Designing a nanobody against a DUF3168 domain-containing protein

The target is a DUF3168 domain-containing protein from Paenibacillaceae, possibly a single domain of it: MNKVISLRIALRTLLGAVHSRVFYEIAPEDAEYPLGSFLLSNSYDDGTMENFVLEVDGWDSPEDGDTTALETLMDAFDKAIHKQVIRTNGMAFIIYRENRLPLDDPDKRLRGRRIIYQVRTFGGG

The starting nanobody, numbered sequentially and not by an antibody scheme, is: QVQLQESGGGLVQAGGSLRLSCAASGSILSDDDVTWYRQAPGKQREWVATMAEDDIEIYASSVEGRFTLSRDNAKNTVYLQMNSLKPEDTAVYYCNLKTRRAQYWGQGTQVTVSS

This is the structural model for those sequences.
């Protein structure tokens, strides 16, 4: 199985245990808020293995602009994957949080948050 | 800037033990990864074990249960304790340090396991 596909499946399992509405890359247009998405947005080879950048996004549309539910969701995602070791396809992956940032949307009712992770790869020779 | 020196290799009978050392010329930080690789003649380099951030230890399946990582921060050294050695463990063992900005390699230490 392709290394990227195996990693995506494992990530969906970990994030999906936190919240039922988690999608790869793009959520369906009719998905209810709050929701999450994740993307392996980049990769690079450091001379030892191909490593990845993982983006985990959360979105909410709170009527009063209160982001408490969104921040709680993002913290739960982070607890599920920061410093987690994933073993799949003869490889090991470890996930490190790099930074957090808000996301803008033309719809001013939407609130978005992104956590960026480095995924370091070991094995798979 | 950082120099790595492996030591502790040698000749040992199957079933024996060796402890490899990877000594760094500077501090090994808590978010640095120290990895052991090995390479036998005519084969590709093989990942063996990694001591990752916060002393998370990850082992290749071929060595899990037999090899153990440890560290001594005062000496800027990571150790690989190799027990129950097999002839297929014969290789040059290399230490690799990955920091936020760079990676460094040692020159390697030979491990030979006789039948």
């Amino acid at each position: 199985m392709n290394k990227v596909i195996s990693l995506r499946i494992a990530l969906r399992t970990l994030l999906g245990a936190v919240h039922s509405r988690v999608f790869y890359e793009i959520a369906p247009e009719d998905a209810e808020y709050p929701l999450g998405s994740f993307l392996l947005s980049n990769s690079y080879d450091d001379g030892t293995m191909e490593n990845f950048v993982l983006e985990v996004d959360g979105w909410d549309s709170p009527e009063d602009g209160d982001t408490t539910a969104l921040e709680t969701l993002m913290d739960a995602f982070d607890k599920a994957i920061h410093k987690q070791v994933i073993r799949t396809n003869g490889m090991a992956f470890i996930i490190y949080r790099e930074n957090r940032l808000p996301l803008d949307d033309p719809d001013k009712r939407l609130r978005g948050r992104r956590i960026i992770y480095q995924v370091r790869t070991f094995g798979g020779g | 800037q950082v120099q790595l020196q492996e030591s502790g290799g040698g000749l040992v009978q199957a079933g024996g033990s060796l402890r490899l050392s990877c000594a760094a010329s500077g501090s090994i930080l808590s978010d640095d990864d120290v990895t052991w690789y090995r390479q036998a003649p005519g084969k590709q380099r093989e990942w063996v074990a990694t001591m990752a951030e916060d002393d998370i230890e990850i082992y290749a399946s071929s060595v899990e249960g037999r090899f153990t990582l440890s560290r001594d921060n005062a000496k800027n050294t990571v150790y690989l304790q190799m027990n129950s050695l097999k002839p297929e463990d014969t290789a040059v063992y290399y230490c690799n340090l990955k920091t936020r900005r760079a990676q460094y390699w040692g020159q390697g230490t030979q491990v030979t396991v006789s039948s």

All structures and binding changes described here are computational predictions, not experimental observations.

Is A to W at binder position 52 harmful or helpful to the complex? Harmful, in the prediction. The binder's A52, in CDR2, only grazes target I94 and Y96, and with tryptophan there the nanobody cannot be placed reliably. The large ring may need more room than the site offers. The starting design remains the template, the best design so far, on which each candidate is built.

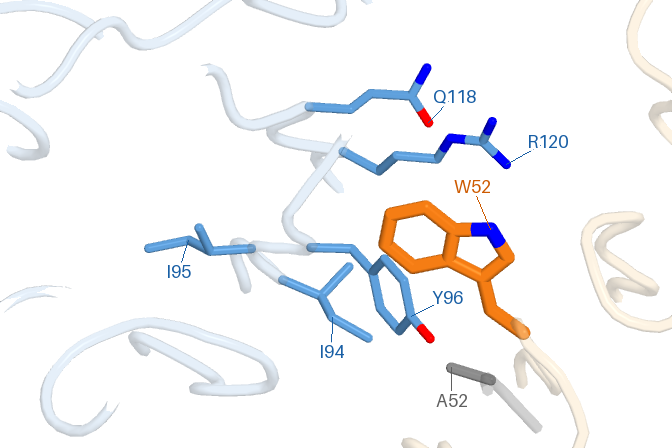
A to W at position 52 near target I94, Y96 and R120, with the old side chain gray, the new one orange and target residues blue. These views use one predicted model apiece and draw its polar contacts as dashes; only those that persist from model to model count as bonds in the text.

Does T to N at position 50 make this binder stickier? No, it is predicted to be far less sticky. In the template, T50 of CDR2 rests against target F122, while the candidate has no dependable binding arrangement. Asparagine is more polar and lacks threonine's methyl group, which probably makes it a poor neighbor for an aromatic ring.

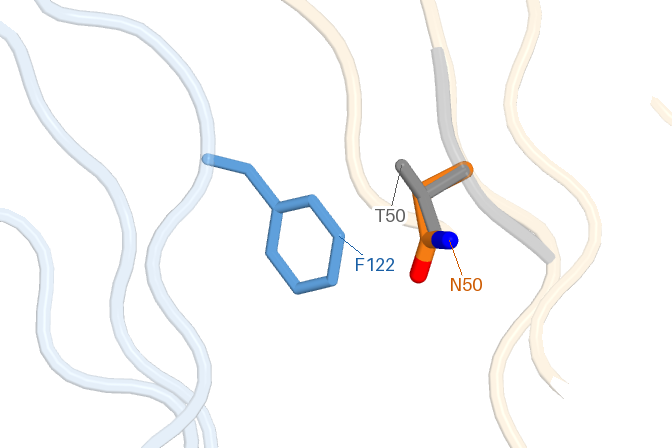
T to N at position 50 beside target F122, with the candidate laid onto the template's pose.

Should you prioritize D to P at position 33 together with I to Y at position 58? No, predicted binding falls. The binder's D33, in CDR1, hydrogen bonds to target Y96 and forms a salt bridge with R120, while its I58, in CDR2, lies against target V85, I94 and F122. The candidate docks differently, with P33 on target L103 and D104, and Y58 on target P102. Either the lost charge or the added ring could be responsible.

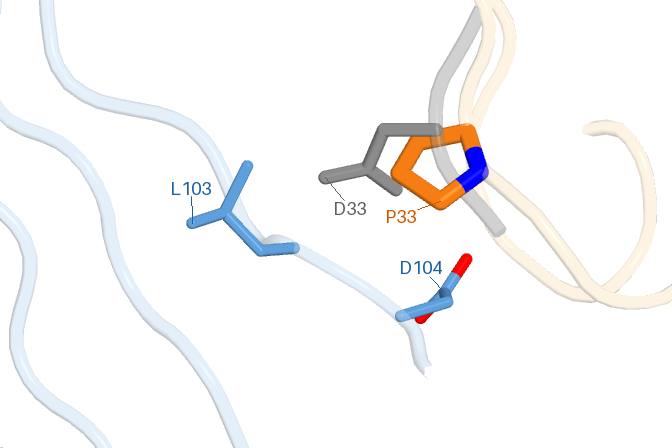
D to P at position 33 near target L103 and D104, with the old binder laid onto the new pose.

Does D to T at position 54 harm or help the complex? Neither, as the computed effect is roughly neutral. Neither side chain keeps a consistent contact with the target from this CDR2 position, which is probably why the charge matters little here. The template is unchanged.

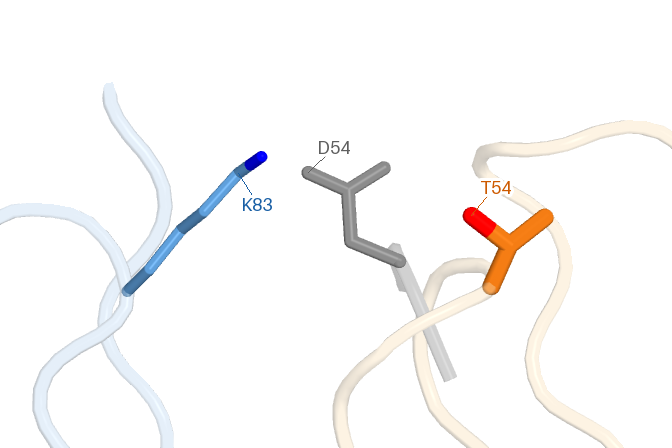
D to T at position 54, shown with target K83.

Do Y to P at position 59 and K to Q at position 98 make the binder stickier? Yes, it is predicted to be stickier, and both replacements enter the template. In CDR2, Y59 only brushes target R87, whereas P59 makes a backbone hydrogen bond to it. In CDR3, K98 has a salt bridge with target D46 and a hydrogen bond to T48, which Q98 trades for packing against target R120. The binder's framework W47 also gains contact with target A92. Proline may steady the backbone, and neutral glutamine may suit an arginine neighbor better than lysine does, but this candidate cannot separate their contributions.

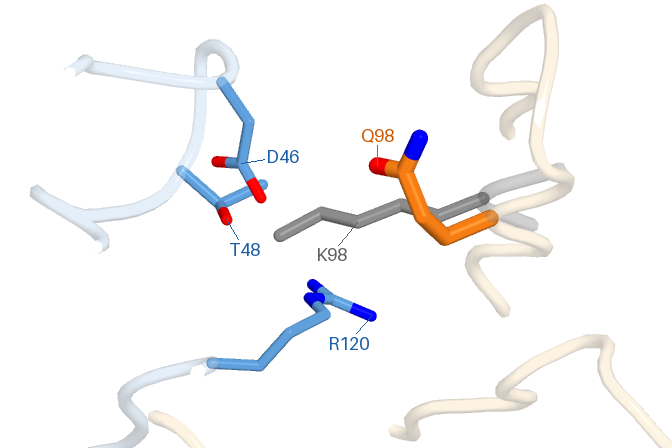
K to Q at position 98 among target D46, T48 and R120.

Is a candidate with I to V at position 56 and Q to E at position 98 one to prioritize? No, expected binding drops sharply. The template's I56, in CDR2, touches target I94, and its Q98 leans on target R120, but no reliable pose emerges after the replacements. Valine may reach I94 less well, and glutamate may be repelled by the nearby target D46. Either could account for the loss.

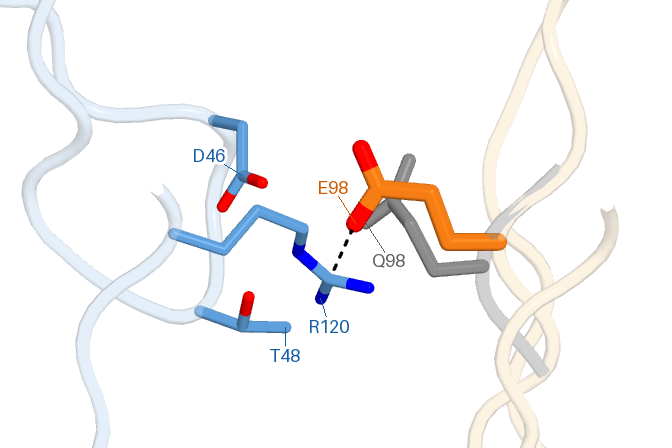
Q to E at position 98 among target D46, T48 and R120.

Are P to Y at position 59 and Q to N at position 103 harmful or helpful together? Harmful, according to the model. The restored Y59 keeps the backbone hydrogen bond to target R87, so that bond does not require proline. In CDR3, N103 bonds to the backbone of target D46 just as Q103 does. Elsewhere, binder I58 gains contact with target F122, and framework Y37 loses target T48. These small differences do not clearly explain the decline.

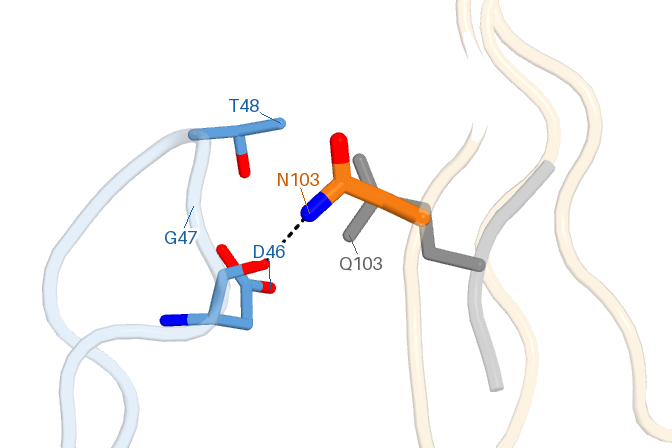
Q to N at position 103 beside target D46, G47 and T48.

Does the binder get stickier with T to I at position 50 and D to E at position 54? No, it is computed to be much less sticky. In the current template, T50 sits on target F122 and D54 has a salt bridge with target K83. The candidate cannot be docked with confidence. Since glutamate keeps the charge, crowding by the larger isoleucine is a plausible cause, though neither replacement is tested alone.

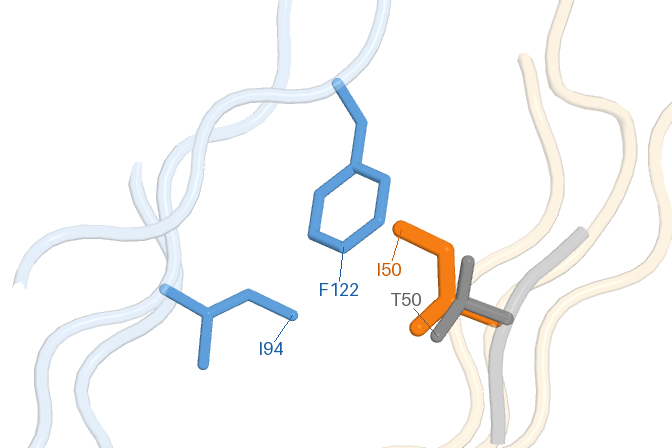
T to I at position 50 near target I94 and F122.

Should Q to D at position 98 move up your list of binders to make? No, modelled binding weakens. Where Q98 simply rests on target R120, D98 forms a salt bridge with it, and binder Q103 gains a hydrogen bond to target D46. However, the new carboxylate also lies close to the negative charge of D46. That repulsion appears to outweigh the gains, so the template keeps glutamine.

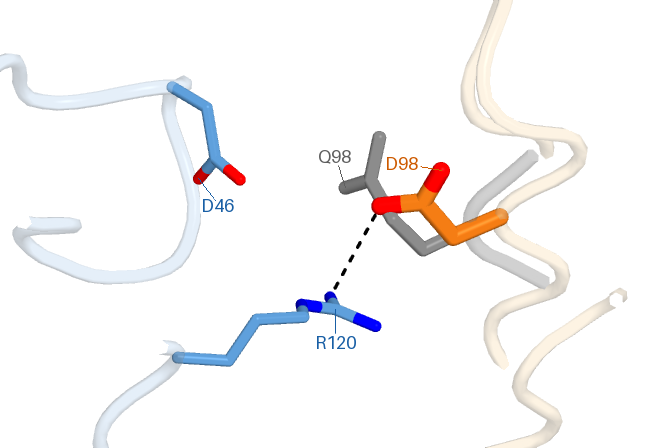
Q to D at position 98 with target D46 and R120.

Is it harmful or helpful to combine D to T at position 33 with P to Y at position 59? Very harmful, by the prediction. The template's D33 packs against and hydrogen bonds to target Y96 while pairing with R120, and its P59 has the backbone bond to target R87. The candidate finds no convincing pose. Threonine cannot supply the salt bridge, although removing proline may contribute too.

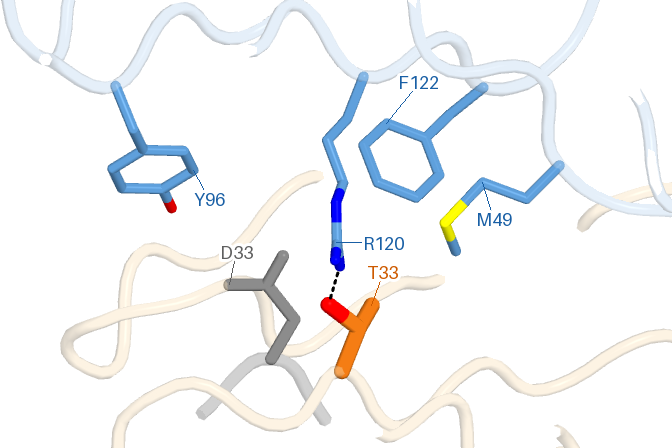
D to T at position 33 near target Y96, R120 and F122.

Does D to G at position 33, on its own, make the binder stickier? No, it is expected to be far less sticky. Glycine has no side chain to offer target Y96 or R120, and the nanobody's placement becomes uncertain. With only one residue changed, this is more direct evidence that the aspartate anchors the modelled interface, though added loop flexibility may also hurt.

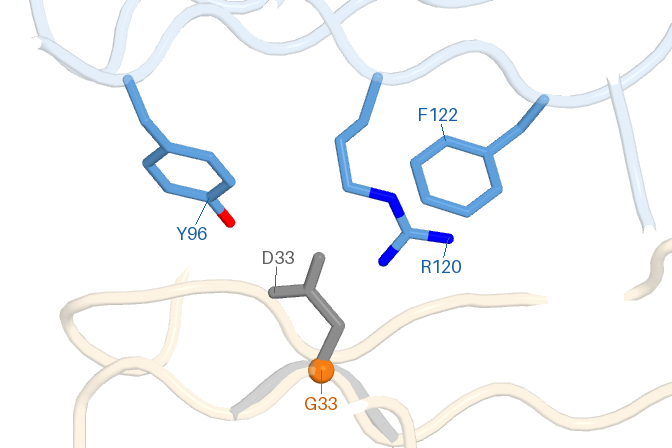
D to G at position 33 near target Y96, R120 and F122, with the candidate laid onto the template's pose.

Does E to F at position 53 deserve priority? Yes, predicted binding rises, and this candidate becomes the template. The binder's E53, in CDR2, touches target K83 and Y96, with a salt bridge to the first and a backbone hydrogen bond to the second. F53 gives up those bonds but lies across target K83, V85, I94 and Y96. Their hydrocarbon portions form a largely nonpolar patch, which likely suits a ring better than a charge.

The pose shifts as well. Binder D31 now meets target Y96 and makes a backbone hydrogen bond to R120, and binder D33 reaches target F122. In exchange, the binder loses D54's salt bridge to K83, I56's contact with I94 and Q103's bond to the backbone of D46.

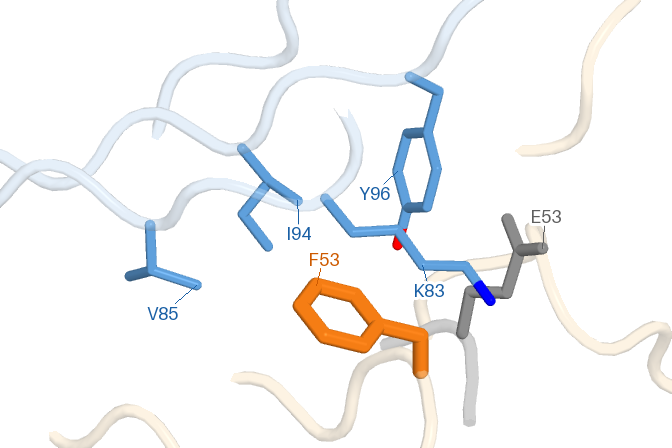
E to F at position 53 with target K83, V85, I94 and Y96.

Is P to S at position 59 harmful or helpful? It is predicted to be very harmful. Serine preserves the backbone hydrogen bond to target R87, but binder W47 loses target A92, and binder I58 leaves target R87 while gaining F122. Proline's rigid ring may therefore matter by holding nearby residues in place. That reading also fits the declines of both candidates that restore tyrosine, although each carries another replacement.

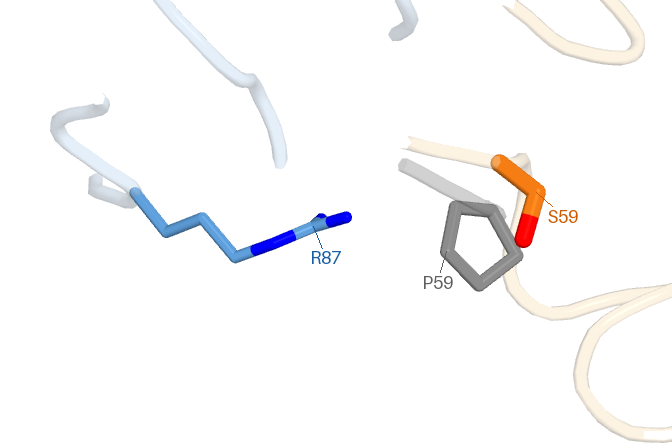
P to S at position 59 beside target R87.

Would I to R at position 58 with R to Y at position 100 give a stickier binder? No, the model makes it much less sticky. The template's I58 nestles against target V85, R87 and I94. Its R100, in CDR3, forms a salt bridge with target E98 and a hydrogen bond to the backbone of R97. The candidate has no trustworthy pose. It would put a positive charge on a mostly nonpolar patch beside R87 and also remove the charged partner of E98, and either might be costly.

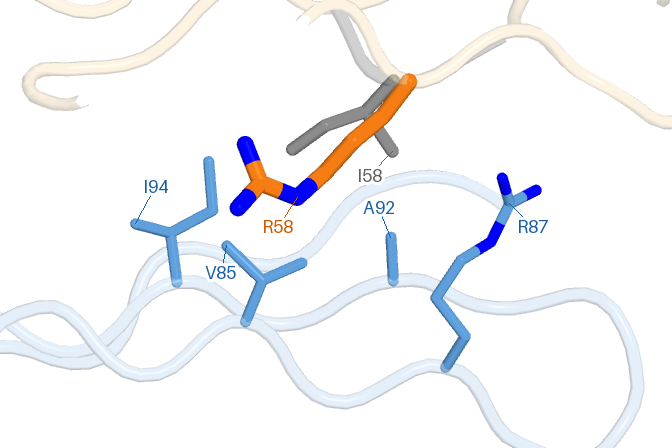
I to R at position 58 near target V85, R87, A92 and I94, with the candidate laid onto the template's pose.

Should you favor F to G at position 53 when choosing what to make? No, computed binding falls steeply. Glycine makes a backbone hydrogen bond to target Y96 but cannot replace the ring's coverage of K83, V85, I94 and Y96. Binder I58 also loses target R87 and I94, and binder R100 loses its salt bridge with target E98. A substantial side chain here seems to help seat the rest of the nanobody.

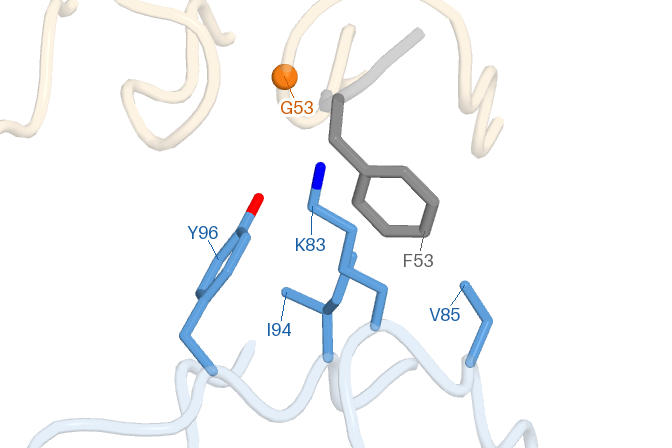
F to G at position 53 with target K83, V85, I94 and Y96.

Does N to K at binder position 96 harm or help the complex? It harms it, in the prediction, so the template stands. In CDR3, N96 makes only glancing contact with target M49, whereas K96 forms a salt bridge with target D46. Meanwhile, binder Y37 loses target M49, and binder Q98 loses its backbone hydrogen bond to target R120. Fitting in the long lysine probably disturbs more than its charge pairing repays.

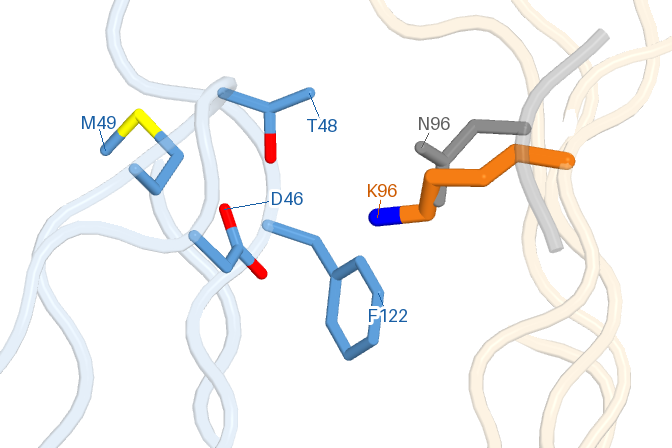
N to K at position 96 near target D46, T48, M49 and F122.

The best design overall carries E to F at position 53, Y to P at position 59 and K to Q at position 98. It is predicted to bind far better than the starting nanobody, with moderate confidence in the modelled interface.

Its sequence is: QVQLQESGGGLVQAGGSLRLSCAASGSILSDDDVTWYRQAPGKQREWVATMAFDDIEIPASSVEGRFTLSRDNAKNTVYLQMNSLKPEDTAVYYCNLQTRRAQYWGQGTQVTVSS

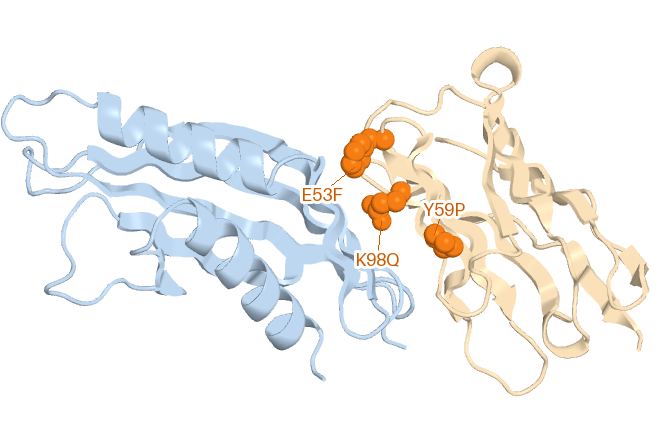
The whole final complex, with the target pale blue, the binder pale orange and the side chains that differ from the start as orange spheres.

Against this target, the predictions favor nonpolar coverage of the strand surface, supported by well-placed charges. They favor an aromatic ring at binder position 53 and isoleucine at 58 over target V85 and I94, with proline at 59 beside target R87. Aspartate at 33 serves target Y96 and R120, a small threonine at 50 fits against target F122, and neutral glutamine at 98 suits the space near the target's oppositely charged D46 and R120. Other modelled contacts look worth keeping, though none is tested alone: binder R100 with target E98, binder Q103 with target Y44 and D46, and the framework aromatics Y37, W47 and W105 around target T48, M49 and F122.

The predictions disfavor removing the acid at 33, the side chain at 53 or the proline at 59, and they argue against larger residues at 50 and 52, an acid at 98 and lysine at 96. A new salt bridge is not enough to improve predicted binding when it brings a like charge close or displaces neighboring contacts.